# Binding a proline-bearing loop of a bacterial putative lactoylglutathione lyase

A proline in a short loop between two strands is the most distinctive residue of this site on a bacterial putative lactoylglutathione lyase. Around it lie leucines, isoleucines, a methionine and several polar side chains. The starting binder is a helical miniprotein of 89 residues.

Target sequence: MKVTDIAFACYPVTDLRRARRFYEGVLGLKESRFFGEGDKGFVEYDLGSNTLGIGNGAPDWKPSPGGGSVGLEVEDFNAAIASLKQHKCPFRLEPLETPACHMAIISDPDGNSIIIHRRKC

Starting binder sequence: GRKKEFLELLRKKAGNIDDELLQIAEAVFAALEVSGENISFEELAEFALDVYREYKKNGDFARSLEEASKKYPNPGIKNLAIFIMMMFS

This is the structural model for those sequences.
């Protein structure tokens, strides 16, 4: 077996409309594809060569704060943090600077953990 | 608070905290607060200094965490290093 790529990463969400308000309205992601009907389905957000998805409709696929996380690389870390605070997004880890990066950890409306990241060089 | 207490202890051990040591110290403190590992501030400060010393040699934060953690039998330190490498690099 030869793995050639990560086709997508995705989060389970319980309320698709609420989740879309967060991923599109707060994070500013743009829908690239939608599969489903009304409040049930799967939404994809293309981010360059990568795809992030959110969805509901699989009964055993549930949100978890301790589950897998993606790191979202942002163009301007300080601007991203200011926007997140303006939207009152919950922080699991307040913004900090390490020798490698600037980063924070936030929660989506279902408690999925998302890393906001800006690499140094 | 707890962060101020930790940084005061670190300063007593290090004498001077430059920008890089401060960044390392804040990262290990933040990771401890989130992870809840059983690590004293004394041991955390020693770990931060070991990471700093490795970092000055190699300029690689993740490698420095890995190398420094090898000196510690406390599994909490190893778990903390893994957490930082995974989440903060």
């Amino acid at each position: 077996m030869k793995v050639t790529d990560i086709a997508f990463a995705c989060y389970p969400v319980t309320d698709l409309r609420r989740a879309r308000r967060f991923y599109e309205g707060v994070l500013g992601l743009k829908e690239s594809r939608f599969f489903g009907e009304g409040d049930k389905g799967f939404v994809e957000y293309d981010l360059g060569s990568n795809t992030l998805g959110i969805g509901n409709g699989a009964p055993d696929w549930k949100p978890s704060p301790g589950g897998g996380s993606v790191g979202l690389e942002v163009e301007d870390f300080n601007a991203a943090i200011a926007s997140l605070k303006q939207h009152k997004c919950p922080f699991r880890l307040e913004p900090l600077e390490t020798p490698a990066c600037h980063m924070a950890i936030i929660s989506d409306p279902d408690g999925n953990s998302i890393i906001i990241h800006r690499r140094k060089c | 608070g707890r962060k101020k207490e930790f940084l005061e202890l670190l300063r007593k051990k290090a004498g001077n905290i430059d920008d890089e040591l401060l960044q390392i110290a804040e990262a290990v403190f933040a990771a401890l607060e989130v992870s809840g590992e059983n690590i004293s501030f004394e041991e955390l400060a020693e770990f931060a200094l070991d990471v700093y010393r490795e970092y000055k040699k190699n300029g690689d934060f993740a490698r420095s965490l890995e190398e420094a953690s090898k000196k510690y039998p406390n599994p909490g330190i190893k778990n903390l290093a893994i957490f930082i490498m995974m989440m903060f690099s």

All structures and binding outcomes described here are computed, not measured. Each design adds mutations to the parent sequence, meaning the best binder up to that point. Residues numbered up to 89 below are the binder's, and those from 92 upward are the target's.

Initially, binder Gln23, Ile24, Tyr55 and Phe61 surround target Pro99. Near the binder's C terminus, Phe88 lies against target Leu93, Leu96, Thr98 and Met103 and makes a backbone hydrogen bond to Thr98.

## The proline loop and the binder's C terminus

With Gln23 to Arg, Ala27 to Ile, Tyr55 to Ala and Phe88 to Leu, the binder likely ranks far below the parent sequence. The mutations remove aromatic rings from target Pro99 and the Leu96 patch, and add bulk at position 27, close to Thr98. No reliable bound structure emerges, so the cause cannot be located.

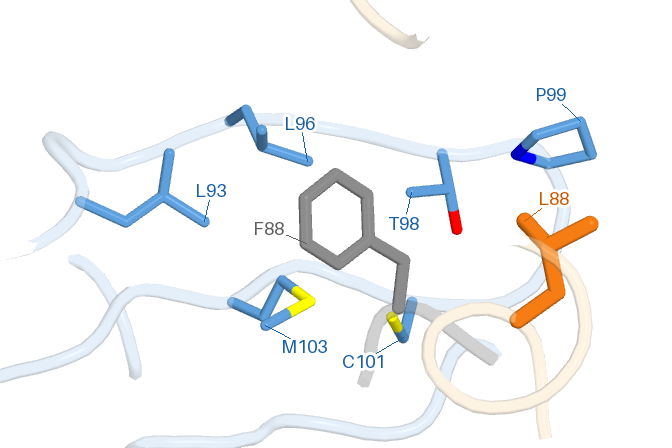
Phe88 to Leu, with the old side chain in gray, the new one in orange and target residues, including Leu93, Leu96, Thr98 and Met103, in blue. These views use one predicted model apiece and draw its polar contacts as dashes; the text follows the consensus of the predictions, so the two can differ.

Ala30 to Pro, Tyr55 to Phe, Phe61 to Gln and Phe88 to Met may render the binder far less potent than the parent sequence. Its placement is again uncertain. Proline could distort helix 2 where Ala30 grazes target Leu93 and Leu96, while glutamine lacks the ring that Phe61 sets against the proline loop.

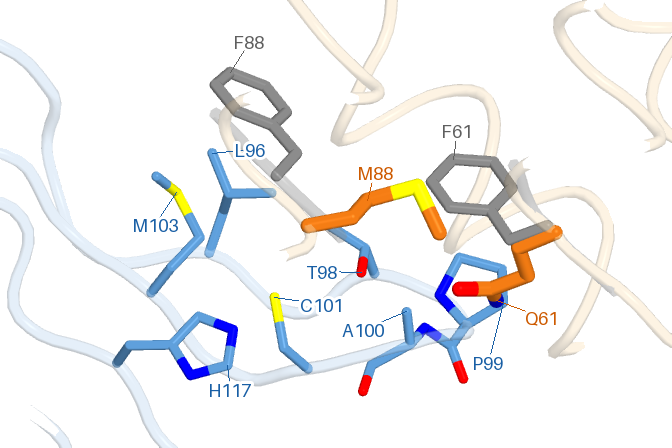
Phe88 to Met and Phe61 to Gln, overlaid on the earlier design's pose, near target Leu96, Thr98, Pro99 and Met103.

For Val34 to Leu, Met87 to Phe and Ser89 to Gln, the prediction is improved binding. On helix 2, Leu34 rests against target Leu93, which the shorter valine scarcely reaches. Phe87 maintains the contact with Ile115, and Gln89 the backbone hydrogen bond to His117. Better hydrophobic coverage is a plausible explanation, though no mutation is tested alone. All three enter the parent sequence.

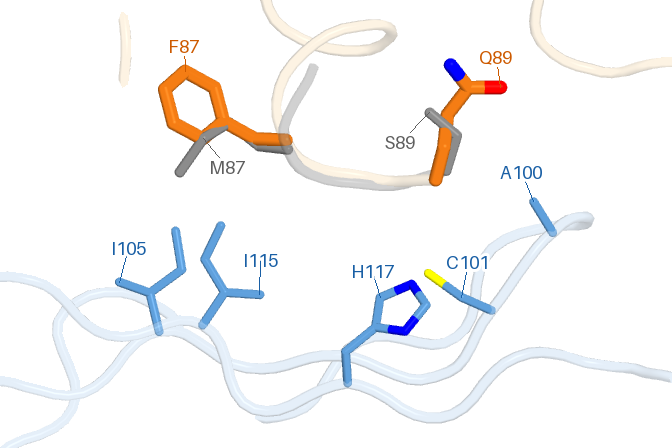
Ser89 to Gln and Met87 to Phe beside target Ile105, Ile115 and His117.

The binder bearing Gln23 to Trp, Ala27 to Val and Phe61 to Tyr is predicted to engage the target far less tightly than the parent sequence does. No dependable complex is obtained. Gln23 had hydrogen-bonded to target Glu97 and Lys120, and enlarging three side chains around Thr98 and Pro99 may crowd the loop.

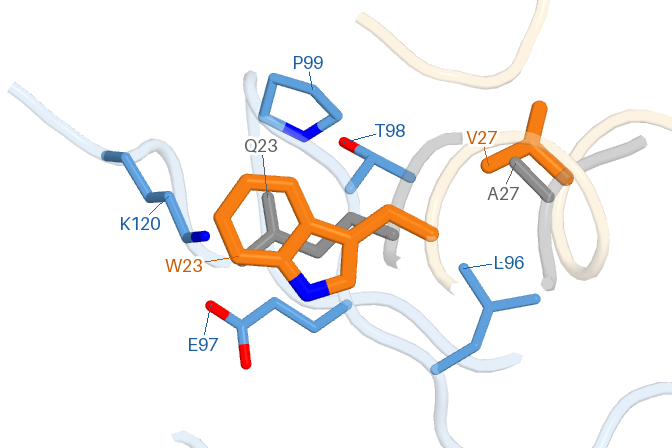
Gln23 to Trp and Ala27 to Val near target Glu97, Thr98, Pro99 and Lys120.

## The flanks at target Leu93 and Glu97

As a result of Leu34 to Val, Tyr55 to Trp and Gln89 to Ser, predicted affinity falls. Trp55 still meets target Pro99, but Val34 largely withdraws from Leu93, and Ser89 loses the backbone hydrogen bond to His117. Serine makes that bond in the starting binder, so the bond does not strictly require glutamine.

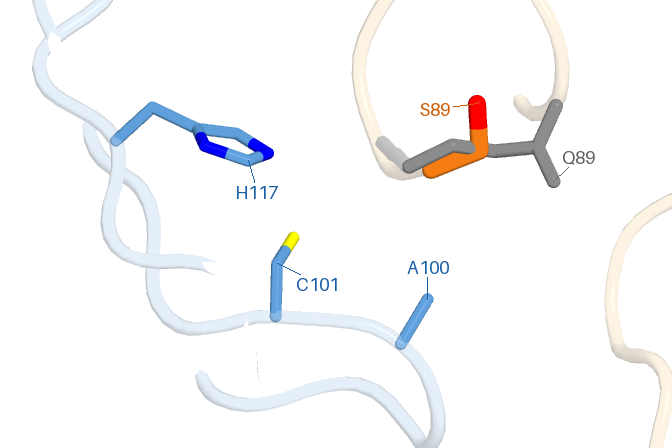
Gln89 to Ser beside target Ala100, Cys101 and His117.

With Gln23 to Arg, Leu34 to Glu and Phe87 to Met, the design likely ranks below the parent sequence. Arg23 forms a salt bridge with target Glu97 but gives up glutamine's contacts with Lys120 and Pro99. Glu34 leaves Leu93, and Met87 only brushes Ile115. The new charge pair apparently cannot offset the lost packing.

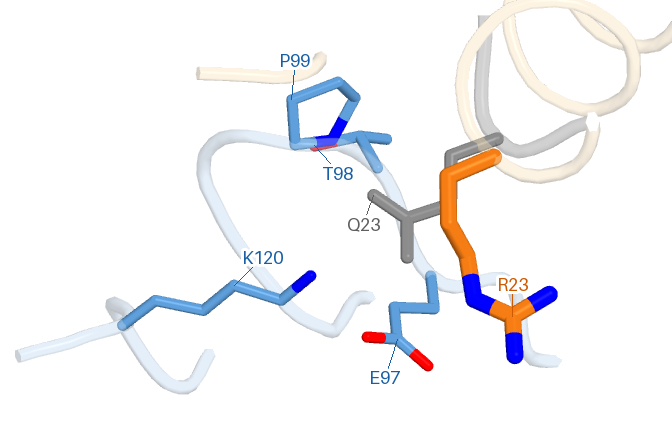
Gln23 to Arg near target Glu97, Thr98, Pro99 and Lys120.

Arg11 to Glu, Asp19 to Arg, Gln23 to Leu and Ile84 to Leu may make the binder more potent than the parent sequence. Whereas Asp19 has no stable partner on the target, Arg19 forms a salt bridge with Glu97. Leu23 gives up glutamine's hydrogen bonds but still covers Glu97, Thr98 and Pro99, and binder Ala27 now settles against Thr98. Positions 11 and 84 make no lasting contact. Helix 2 may benefit from supplying charge at position 19 and nonpolar surface one turn along. All four mutations are carried forward.

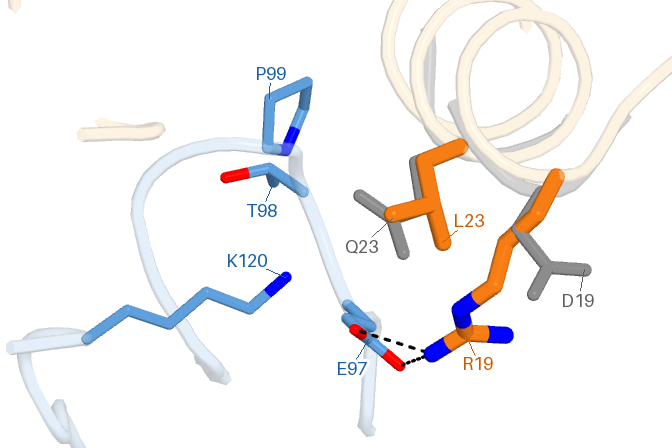
Gln23 to Leu and Asp19 to Arg near target Glu97, Thr98, Pro99 and Lys120.

## The strand surface around target Leu96

Modelling of Arg19 to Pro, Ala27 to Ser, Ala30 to Glu and Phe61 to His indicates severely impaired binding. The salt bridge disappears, Ser27 only skims target Thr98, and His61 keeps Pro99 but not Ala100. Binder Ile24 and Tyr55 also release Pro99, while Phe87 moves from Ile115 to join Glu30 on Leu93 and Leu96. These new contacts seem to reflect a displaced binder with a looser hold on the loop.

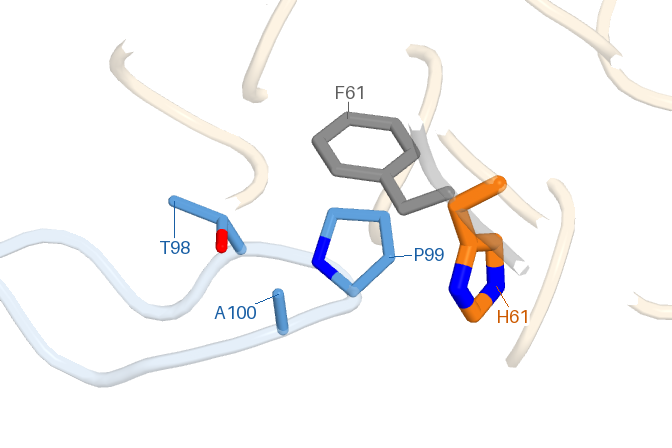
Phe61 to His beside target Thr98, Pro99 and Ala100.

The binder bearing Glu26 to Lys, Pro73 to Thr, Phe87 to His and Phe88 to Met is expected to bind about as tightly as the parent sequence. Position 26 remains marginal to target Leu96, and position 73 stays off the interface. His87 makes only light contact with Ile115. Met88 covers less than phenylalanine but retains Leu96, Met103 and the backbone bond to Thr98, which may be enough. The parent sequence is unchanged.

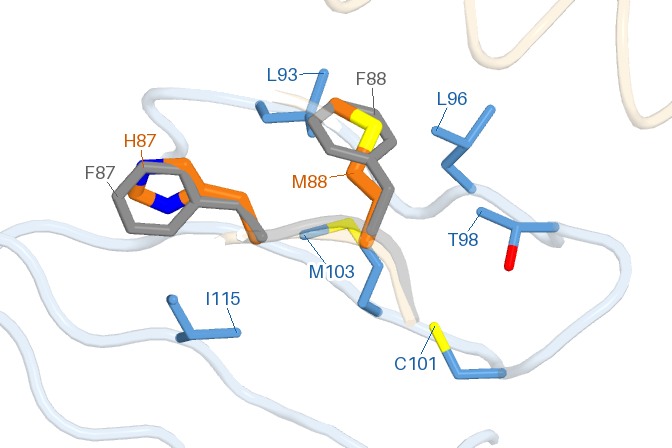
Phe88 to Met and Phe87 to His near target Leu96, Thr98, Met103 and Ile115.

As a result of Asn16 to Ser, Glu26 to Asp, Phe41 to Leu and Ile82 to Ala, predicted affinity is gained. Asp26, like glutamate, hardly reaches target Leu96, and the other positions have no persistent target contact before or after. The contacts do not explain this gain. All four mutations join the parent sequence.

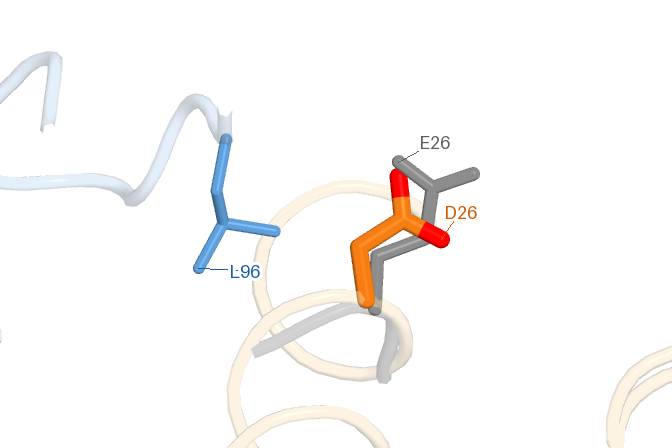
Glu26 to Asp beside target Leu96.

With Asp26 to Ile, Leu34 to Met and Phe61 to Tyr, the binder likely ranks far below the parent sequence. Ile26 is clear of the target, while Met34 adds Ile105 to its contacts and Tyr61 adds Thr98. The unmutated binder Phe88, however, shifts from Leu93 and Leu96 toward Ala100 and Cys101, losing its backbone bond to Thr98. Local gains may thus come at the expense of the fit elsewhere.

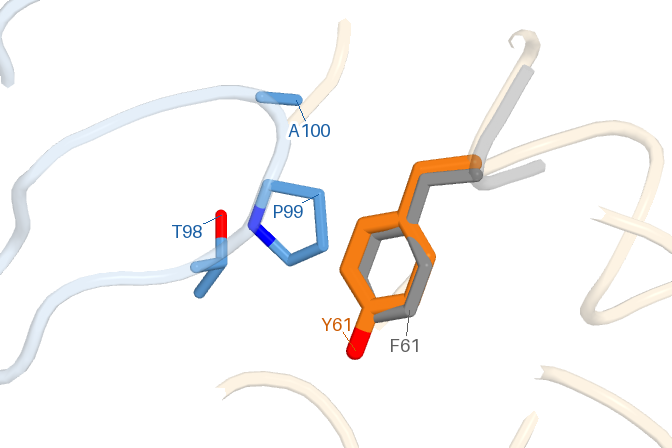
Phe61 to Tyr beside target Thr98, Pro99 and Ala100.

Ile24 to Ala, Leu34 to Gln and Phe87 to Tyr may leave the binder much less potent than the parent sequence. Tyr87 stays on target Ile115, but the short Ala24 nearly loses Pro99 and the polar Gln34 nearly loses Leu93. Thinner hydrophobic packing along helix 2 is the probable cost.

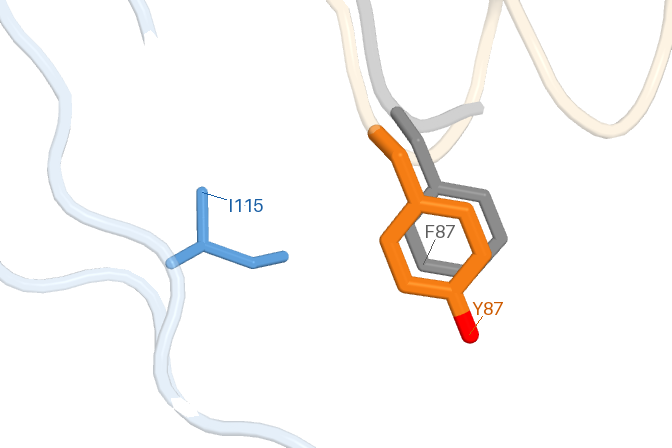
Phe87 to Tyr beside target Ile115.

For Leu23 to Arg, Asp26 to Leu and Phe88 to Trp, the computed result is greatly impaired binding. No trustworthy placement is found. Tryptophan may be too large for phenylalanine's place among target Leu93, Leu96 and Met103, and arginine may forfeit Leu23's contact with Pro99, but these effects cannot be separated.

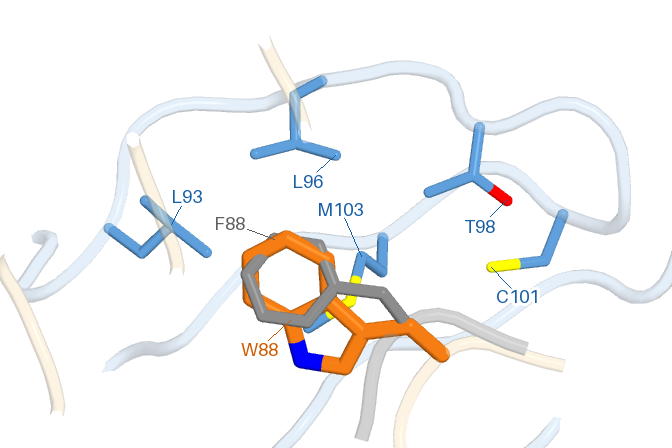
Phe88 to Trp among target Leu93, Leu96, Thr98 and Met103.

## The side chains around target Thr98 and Pro99

The binder bearing Arg19 to Met, Leu23 to Val, Ala27 to Glu and Phe61 to Asp is predicted to hold the target far less tightly than the parent sequence does. Its bound geometry is unresolved. Methionine cannot preserve the salt bridge to target Glu97, and carboxylates would presumably be costly to bury where Ala27 meets Thr98 and Phe61 meets Pro99.

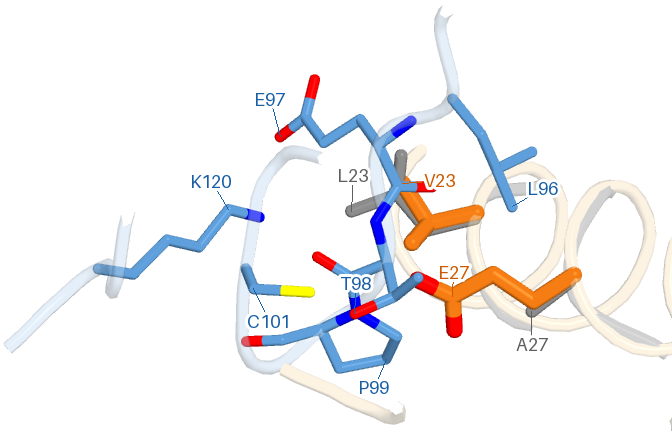
Leu23 to Val and Ala27 to Glu, overlaid on the earlier design's pose, near target Leu96, Glu97, Thr98 and Pro99.

As a result of Ile24 to Val, Ala27 to Tyr and Phe61 to Thr, much of the predicted affinity is lost. The binder cannot be placed with confidence. Tyrosine probably does not fit where alanine abuts target Thr98, while the smaller residues at positions 24 and 61 offer Pro99 less surface.

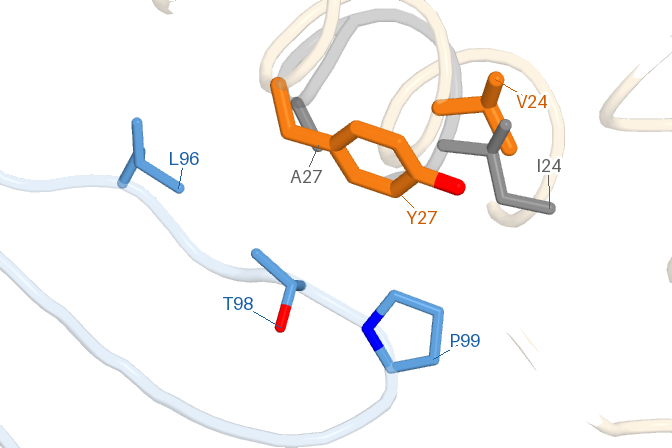
Ala27 to Tyr and Ile24 to Val near target Leu96, Thr98 and Pro99.

With Leu34 to Ile, Tyr55 to Glu, Phe61 to Leu and Phe88 to Leu, the design likely ranks far below the parent sequence. Ile34 keeps target Leu93 and Leu61 keeps Pro99, but Glu55 only grazes the proline and Leu88 leaves the hydrophobic patch. The backbone bonds to Thr98 and His117 vanish, as does Ala27's packing. New contacts from binder Glu20 and Phe87 appear unable to make up for removing three aromatic rings.

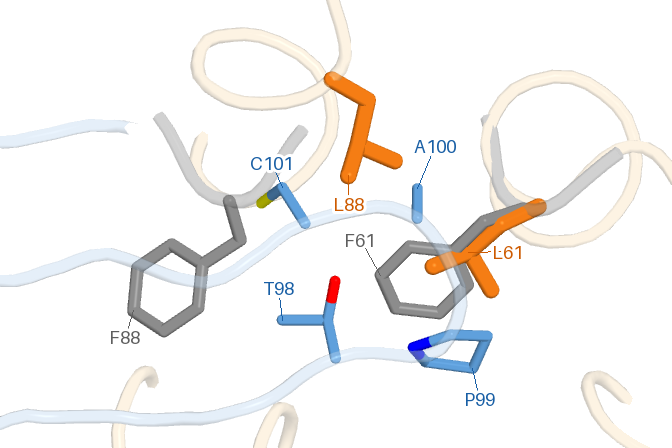
Phe88 to Leu and Phe61 to Leu, with the old binder overlaid on the new pose, near target Thr98, Pro99, Ala100 and Cys101.

Tyr55 to Phe, Phe61 to Tyr and Phe87 to His may render the binder far less potent than the parent sequence. Phe55 retains target Pro99, Tyr61 adds Thr98 to Pro99 and Ala100, and His87 retains Ile115, so the contacts leave the loss unexplained. Tyr61 recurs in other poorly ranked designs, which casts suspicion on its hydroxyl without isolating it.

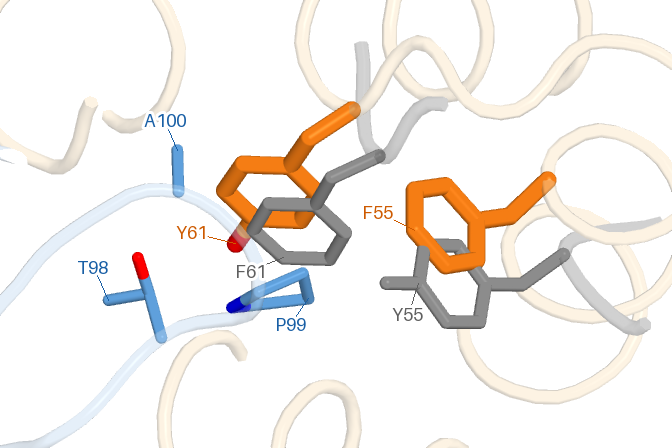
Phe61 to Tyr and Tyr55 to Phe beside target Thr98, Pro99 and Ala100.

## The interface as a whole

The best design is the parent sequence completed by Asn16 to Ser, Glu26 to Asp, Phe41 to Leu and Ile82 to Ala. It also inherits Glu11, Arg19, Leu23, Leu34, Leu84, Phe87 and Gln89. It is predicted to bind far better than the starting binder, with a confidently modelled interface.

Final binder sequence: GRKKEFLELLEKKAGSIDRELLLIADAVFAALELSGENISLEELAEFALDVYREYKKNGDFARSLEEASKKYPNPGIKNLAAFLMMFFQ

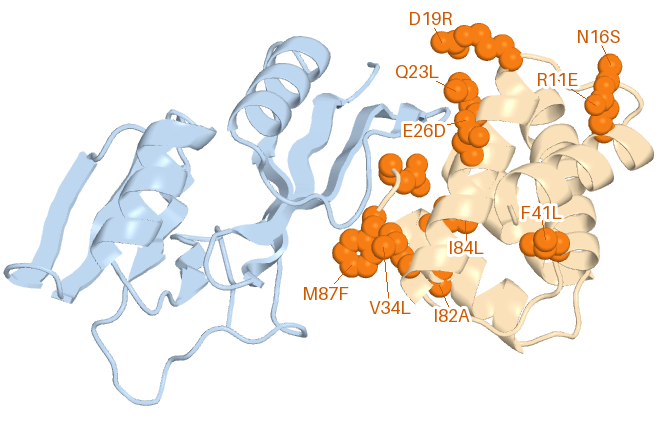
The whole final complex, with the target in pale blue, the binder in pale orange and side chains that differ from the start as orange spheres.

The predictions favor a largely nonpolar enclosure for target Pro99, built from aliphatic Leu23 and Ile24 and aromatic Tyr55 and Phe61. Along helix 2, they favor Arg19 opposite target Glu97, small alanines at positions 27 and 30 against Thr98 and Leu96, and a leucine at position 34 that reaches Leu93. At the C terminus, Phe87 covers target Ile115 and Phe88 spans the Leu96 and Met103 patch, while residues 88 and 89 make backbone hydrogen bonds to Thr98 and His117. His87 and Met88 are tolerated together in one design.

The predictions disfavor enlarging Ala27, replacing Phe61 or Tyr55, shortening Ile24, placing a short or polar residue at position 34, and putting leucine or tryptophan at position 88. Because every design combines several mutations, these preferences are inferred from patterns across designs rather than established for single residues.